The binder covers a surface of β-strands and neighbouring loops on a bacterial DUF2914 domain-containing protein. Arginines and lysines lie among tyrosines and threonines there, and parts of the backbone are open to hydrogen bonding.

Target sequence: MSKRSWLKYVLPALLLTTTAFAAGSAEVKVGTGIEKYEVTGASDSFTVAPNTRIYAATKVNGVEPGTVTVIWSKDGKEVSKTELKVPRSSYRTHAYRTFRTGDSGAWTAKLVGADGSELGSANFQVQVQ

We start from a 63-residue helical minibinder: SDEDDEEEAFEENMVFLLMDLMEEGNPNPEAEVRKFFKDEAAFERFMKRIPEYLEEYGLEFPD

Predicted starting complex, target first:
């Protein structure tokens, strides 16, 4: 007995019926720790020792399941990226970056969808000493 | 390094996804998570690190 026919039934019914659902939203918060998907030590300005983690927690809404990316930028220039998996359209997750000597500056943690559209961001200042 | 932070953050996200799938009663949570890794070596490295991630955040797998 074969179950193959029902998958075919789902796929061909939609040529390109979905419009671009790239427009979603996200709240991004930064802090020095994380507890059950929420940041602790939330701030927009940090003075930290070298090798300190700063966390970005997010709740995404209206996003197609798949991959979103946190782009970490310093002084307007991208430094690193963190890919996050979002298994459903409303989901909480987090990323972090370890800040080191030389990382003092004005930072942005920007969350982008699979199509590169901005979902949300947080700006913060870091002094590493 | 930034590459290490990126890999660890990705793996941590995968631990939380694995936990969510287990809590939802997914029949094969490991197979679902495996799909997000580029190759078997990366997945095996992740699987070996899971206990460290669980301990760091005081987590336990359901059951």
């Amino acid at each position: 007995m074969s179950k193959r026919s029902w998958l075919k039934y789902v796929l061909p019914a939609l040529l390109l019926t979905t419009t671009a659902f790239a427009a979603g939203s996200a709240e991004v918060k930064v802090g020095t720790g994380i507890e059950k998907y929420e940041v602790t030590g939330a701030s927009d300005s940090f003075t930290v020792a070298p090798n300190t983690r700063i966390y970005a927690a997010t709740k995404v809404n209206g996003v197609e399941p798949g991959t979103v990316t946190v782009i970490w930028s310093k002084d307007g220039k991208e430094v690193s990226k963190t890919e996050l998996k979002v298994p459903r359209s409303s989901y909480r997750t987090h990323a972090y970056r370890t800040f080191r000597t030389g990382d003092s500056g004005a930072w942005t943690a920007k969350l982008v969808g699979a199509d590169g559209s901005e979902l949300g961001s947080a700006n913060f200042q870091v002094q590493v000493q | 390094s930034d590459e290490d932070d990126e890999e660890e953050a990705f793996e941590e996200n995968m631990v939380f996804l694995l936990m969510d799938l287990m809590e939802e009663g997914n029949p094969n949570p490991e197979a679902e998570v495996r799909k997000f890794f580029k190759d078997e070596a990366a997945f095996e490295r992740f699987m070996k690190r899971i206990p460290e991630y669980l301990e760091e955040y005081g987590l336990e797998f359901p059951d």

Every structure and outcome here comes from computer prediction, and no binding has been measured.

## Step 1: D5T and E6A

Q: In the binder's first helix, Asp5 rests against target Tyr96 and hydrogen-bonds to the side chain and backbone of Thr98. Binder Glu6 only grazes target Lys81 and Thr82. What are D5T and E6A together likely to do to binding?

A: Likely diminish it. The binder can no longer be placed reliably. Threonine may be too short to replace aspartate's bonds, but this pair alone cannot tell us which swap is responsible.

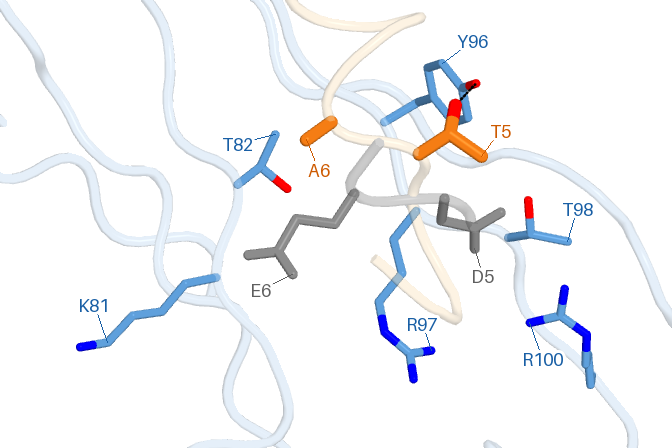
D5T and E6A, with old side chains gray, new ones orange, and target residues including Lys81, Thr82 and Thr98 blue. The close-ups each come from a single predicted structure, whose polar contacts are dashed; the discussion ignores those that don't recur across predictions.

## Step 2: M14E

Q: Binder Met14 leans on target Lys85. Would M14E be a step backward?

A: Yes, predicted binding worsens, and the binder's position becomes uncertain. A nearby lysine does not guarantee a salt bridge, and methionine may suit its hydrocarbon stem better.

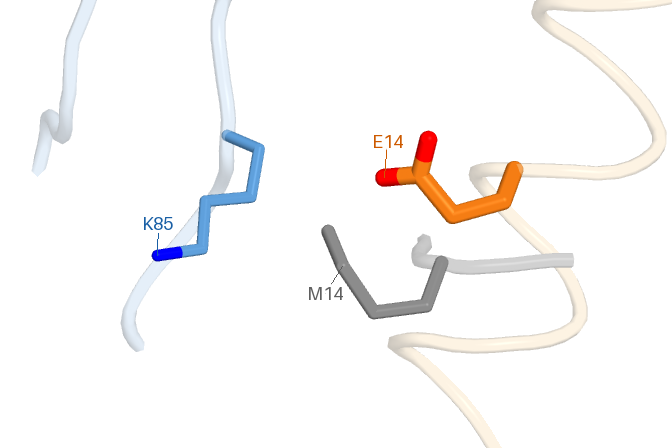
M14E beside target Lys85.

## Step 3: N13L

Q: Binder Asn13 hydrogen-bonds to target Thr93 and the Lys85 backbone. Which direction does affinity move with N13L?

A: Downward, in the prediction, with no dependable arrangement of the complex. Leucine is similar in size but cannot make those bonds, which probably explains the loss.

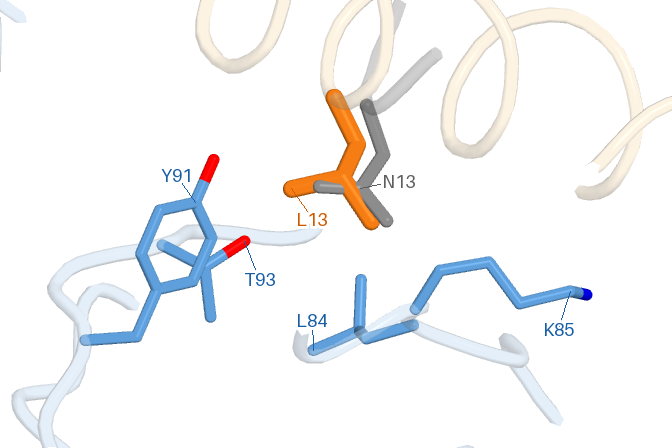
N13L with target Leu84, Lys85, Tyr91 and Thr93.

## Step 4: A9S

Q: Binder Ala9 just brushes target Thr82. What happens to affinity when A9S is introduced?

A: Predicted affinity rises. Serine sits against target Ala95 and hydrogen-bonds to the Tyr96 backbone, so its hydroxyl seems a good fit beside this strand. A9S gives us the best design so far.

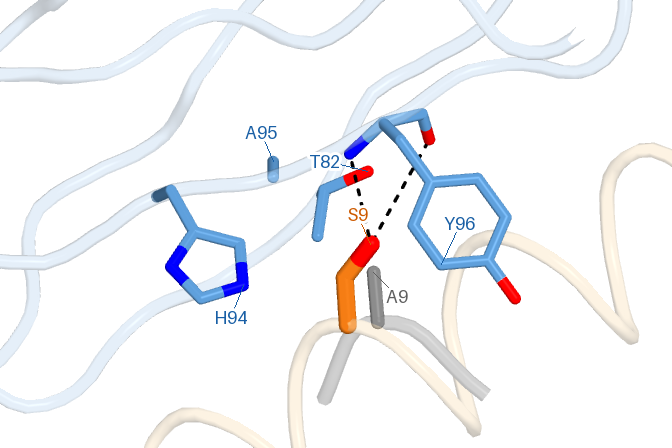
A9S with target Thr82, His94, Ala95 and Tyr96.

## Step 5: D2E

Q: Binder Asp2 touches target Ser80 and forms salt bridges with Arg97 and Arg100. What's D2E likely to do to binding?

A: Likely diminish it sharply. No trustworthy placement emerges. Since the charge is unchanged, glutamate's extra length is the probable difficulty.

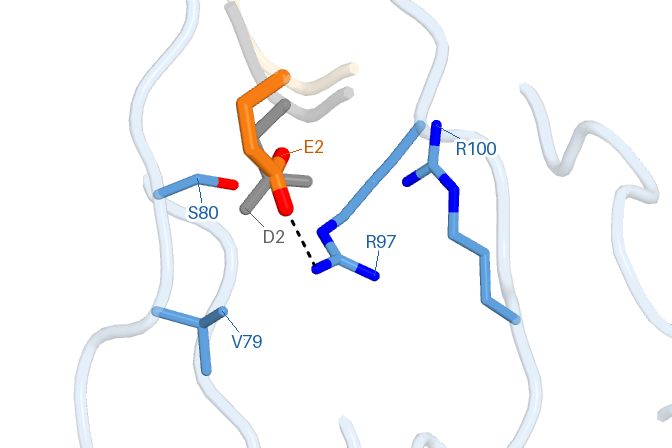
D2E with target Ser80, Arg97 and Arg100.

## Step 6: E6A

Q: Binder Glu6 now lies against target Lys81. Would E6A alone be a step backward?

A: No, a large predicted step forward, and we keep it alongside A9S. Alanine settles against target Thr82. Elsewhere, binder Asp20 trades a salt bridge with target Arg88 for a hydrogen bond to Tyr91, and the backbone of binder Ser1 releases target Arg100. A small, helix-favouring residue may seat the helix better. This casts suspicion on D5T in step 1, although that design lacks Ser9.

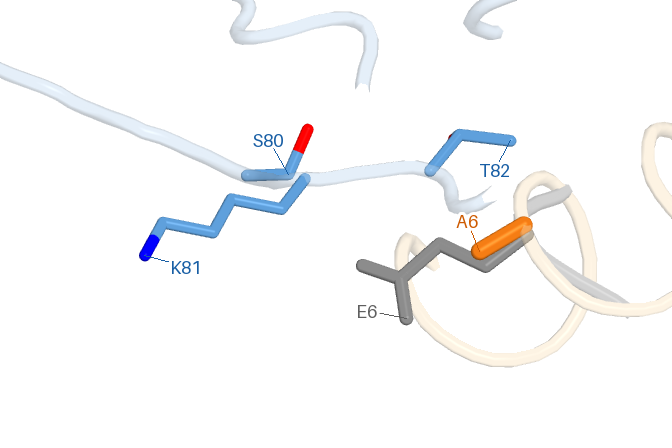
E6A with target Ser80, Lys81 and Thr82.

## Step 7: S9D

Q: Binder Ser9 meets target Ala95 and bonds to the Tyr96 backbone. Which way does affinity move with S9D?

A: Steeply downward, as modelled. Aspartate keeps those contacts and also reaches target Thr82, while binder Asp20 loses its bond to target Tyr91. The contacts hardly explain so large a drop; burying a charge may be the cost.

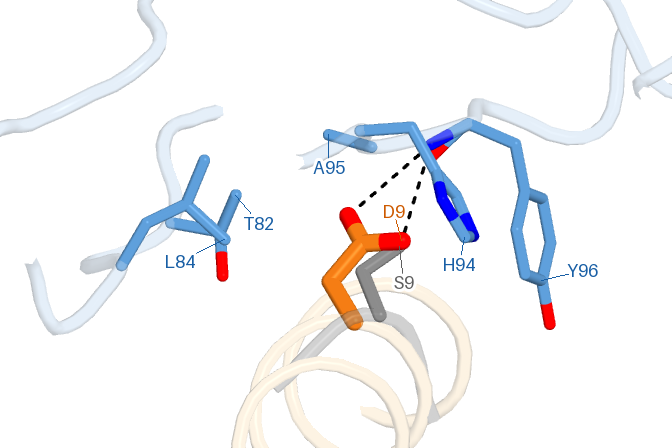
S9D with target Thr82, Ala95 and Tyr96.

## Step 8: D5Y and Y57F

Q: Binder Asp5 lies along target Tyr96 to Thr98, bonding to Thr98 and pairing with Arg100. In the third helix, binder Tyr57 touches target Ile34 and hydrogen-bonds to Tyr55. What happens to affinity with D5Y and Y57F?

A: Computed affinity falls a long way, and the binding geometry is unresolved. Both swaps remove groups that bond to the target, so either could be responsible.

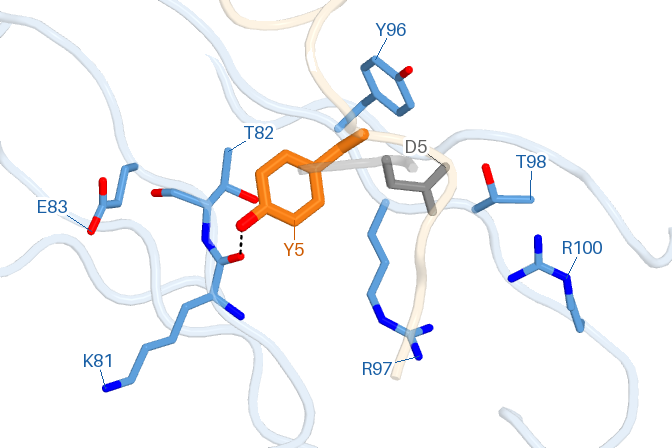
D5Y with target Tyr96, Arg97, Thr98 and Arg100.

## Step 9: F16L and D20E

Q: Binder Phe16 contacts target Lys36, Tyr37 and His94. One helical turn along, Asp20 hydrogen-bonds to target Tyr37 and Tyr91. What are F16L and D20E likely to do to binding?

A: Likely enhance it. Leucine keeps target Lys36 and Tyr37 but leaves His94. Glutamate retains the tyrosine bonds, presses against target Tyr91 and forms a salt bridge with Arg88. Its longer reach may help, though this step cannot divide the credit. Both swaps join the best design so far.

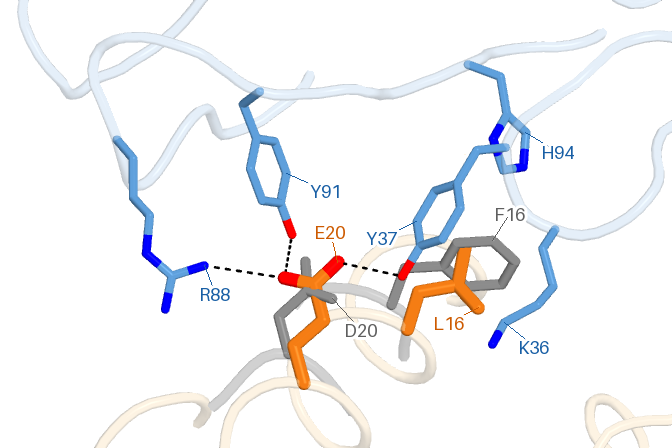
F16L and D20E with target Lys36, Tyr37, Arg88, Tyr91 and His94.

## Step 10: F36Y

Q: From the second helix, binder Phe36 rests on target Lys85 and Pro87. Would F36Y be a step backward?

A: No, the prediction is more like standing still. Tyrosine keeps target Lys85 and loses Pro87, and its hydroxyl apparently adds nothing useful. We retain phenylalanine.

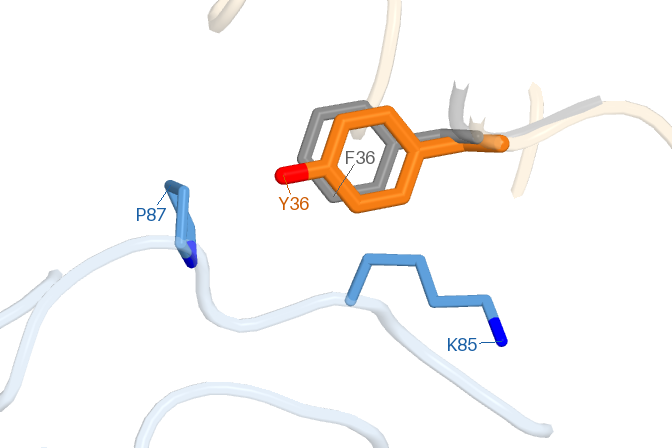
F36Y with target Lys85 and Pro87.

## Step 11: L16F

Q: Binder Leu16 nestles against target Lys36 and Tyr37. Which direction does affinity move with L16F?

A: Downward, by computation. The ring regains target His94 but leaves Lys36, as does binder Leu59. With Glu20 present in the binder, leucine thus earns its place, perhaps through a better-fitting shape.

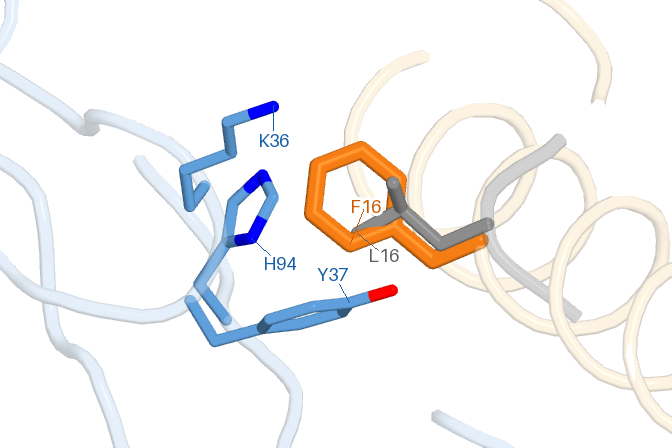
L16F with target Lys36, Tyr37 and His94.

## Step 12: E12Y

Q: Binder Glu12 hydrogen-bonds to target His94. What happens to affinity when E12Y is introduced?

A: Expected affinity falls sharply. Tyrosine lies against target Thr93 and His94 without that bond, and binder Glu20 loses its bond to target Tyr91. Ring contact seems a poor substitute for the polar pairing.

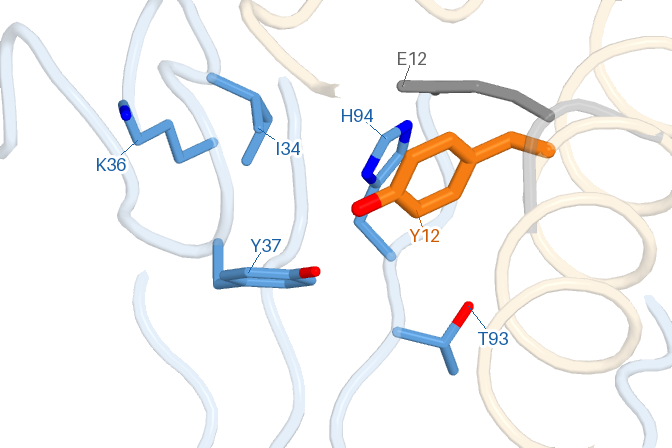
E12Y with target Tyr37, Thr93 and His94.

## Step 13: N13A

Q: Binder Asn13 now bonds to target Thr93 and the His94 backbone. What's N13A likely to do to binding?

A: Likely diminish it greatly. Alanine scarcely reaches target Thr93. With leucine also losing here, the amide's hydrogen bonding appears to be what matters.

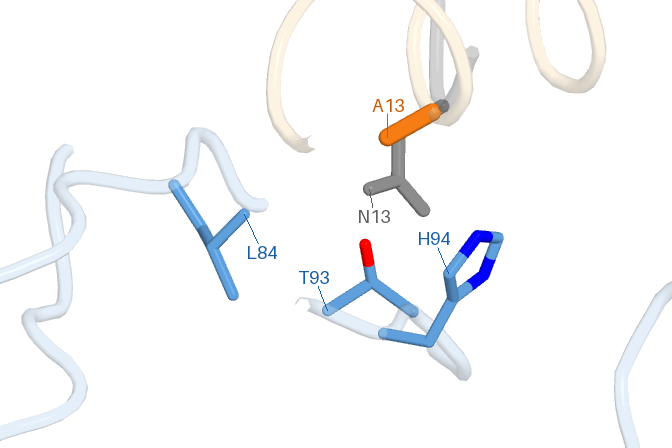
N13A with target Leu84, Thr93 and His94.

## Step 14: D5H

Q: Binder Asp5 still lies along target Tyr96 to Thr98, bonded to the Thr98 side chain and backbone. Would D5H be a step backward?

A: Yes, predicted binding worsens severely, leaving the binder's placement in doubt. Every design replacing this aspartate loses ground, suggesting that its compact carboxylate is hard to imitate.

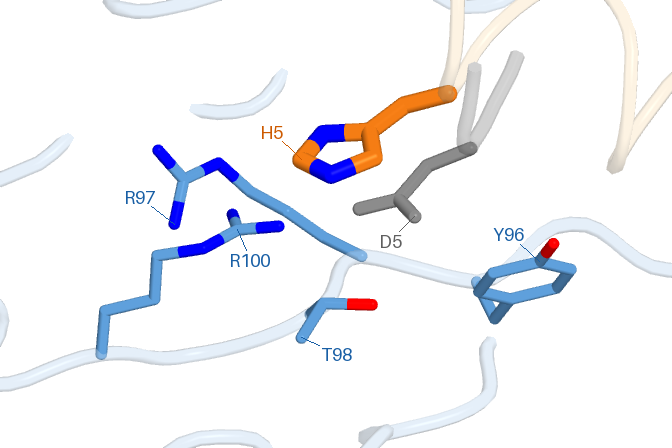
D5H with target Tyr96, Arg97, Thr98 and Arg100.

## Step 15: L59H

Q: Leu59, in a binder loop, touches target Lys36. Where does affinity move with L59H?

A: Far downward, as modelled. Histidine finds no lasting contact. Binder Glu56 also loses its salt bridge to target Arg53, and binder Tyr57 its contact with target Ile34 and bond to Tyr55. Leucine may hold this whole stretch in place.

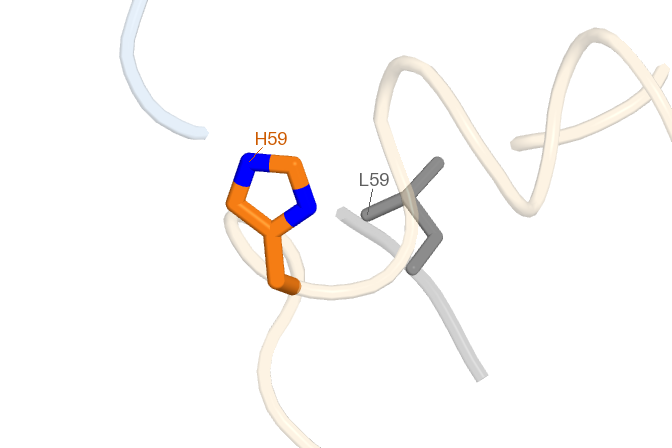
L59H, with the old binder laid onto the new pose and no target residue near enough to draw.

## Step 16: S9E

Q: Binder Ser9 sits by target Ala95, bonded to the Tyr96 backbone. What happens to affinity with S9E?

A: Predicted affinity falls steeply, and no reliable complex emerges. As with aspartate, a larger, charged side chain probably does not suit this close approach to the strand.

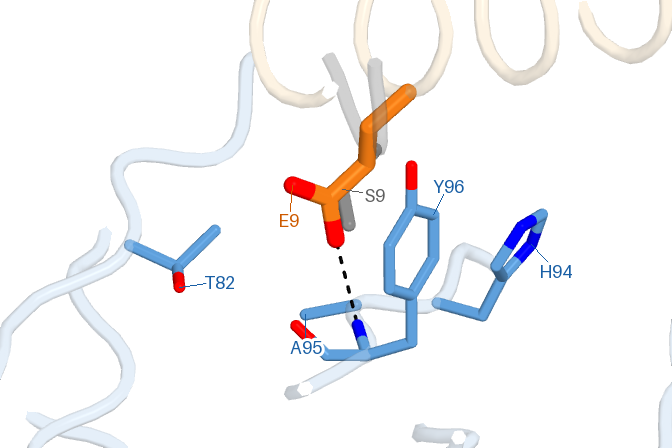
S9E with target Thr82, His94, Ala95 and Tyr96.

## What the target wants

The best design overall carries E6A, A9S, F16L and D20E. It is predicted to bind far better than the start, and its interface is modelled with confidence.

Its sequence is: SDEDDAEESFEENMVLLLMELMEEGNPNPEAEVRKFFKDEAAFERFMKRIPEYLEEYGLEFPD

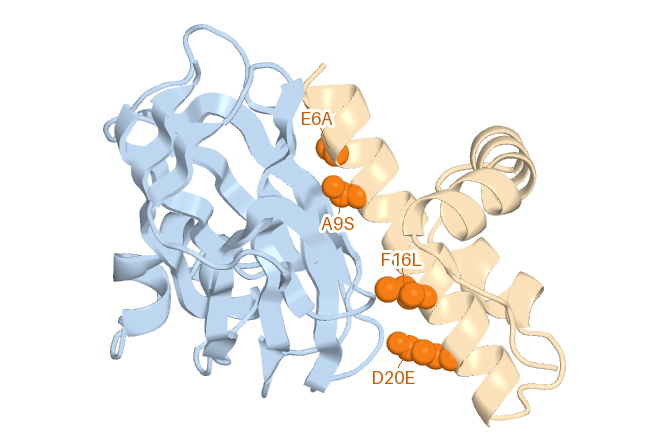
The whole complex, with the target pale blue, the binder pale orange and side chains changed from the start as orange spheres.

The predictions favour a first helix that matches the target's strands with well-sized polar side chains. Binder Asp2 pairs with target Arg97 and Arg100, binder Asp5 bonds to target Thr98, and binder Glu12 and Asn13 engage target His94 and Thr93. Between them, small residues do best: alanine at binder position 6, and uncharged serine at 9 to reach the target backbone.

Farther along, the predictions favour leucines at binder positions 16 and 59, both against target Lys36. Binder Glu20 reaches target Tyr37, Arg88 and Tyr91, though its separate benefit is untested, and binder position 36 accepts phenylalanine or tyrosine.

In the binder, they argue against lengthening Asp2, putting acids at 9 or 14, placing rings at 12, 16 or 59, and giving up the hydrogen bonds of Asp5 or Asn13.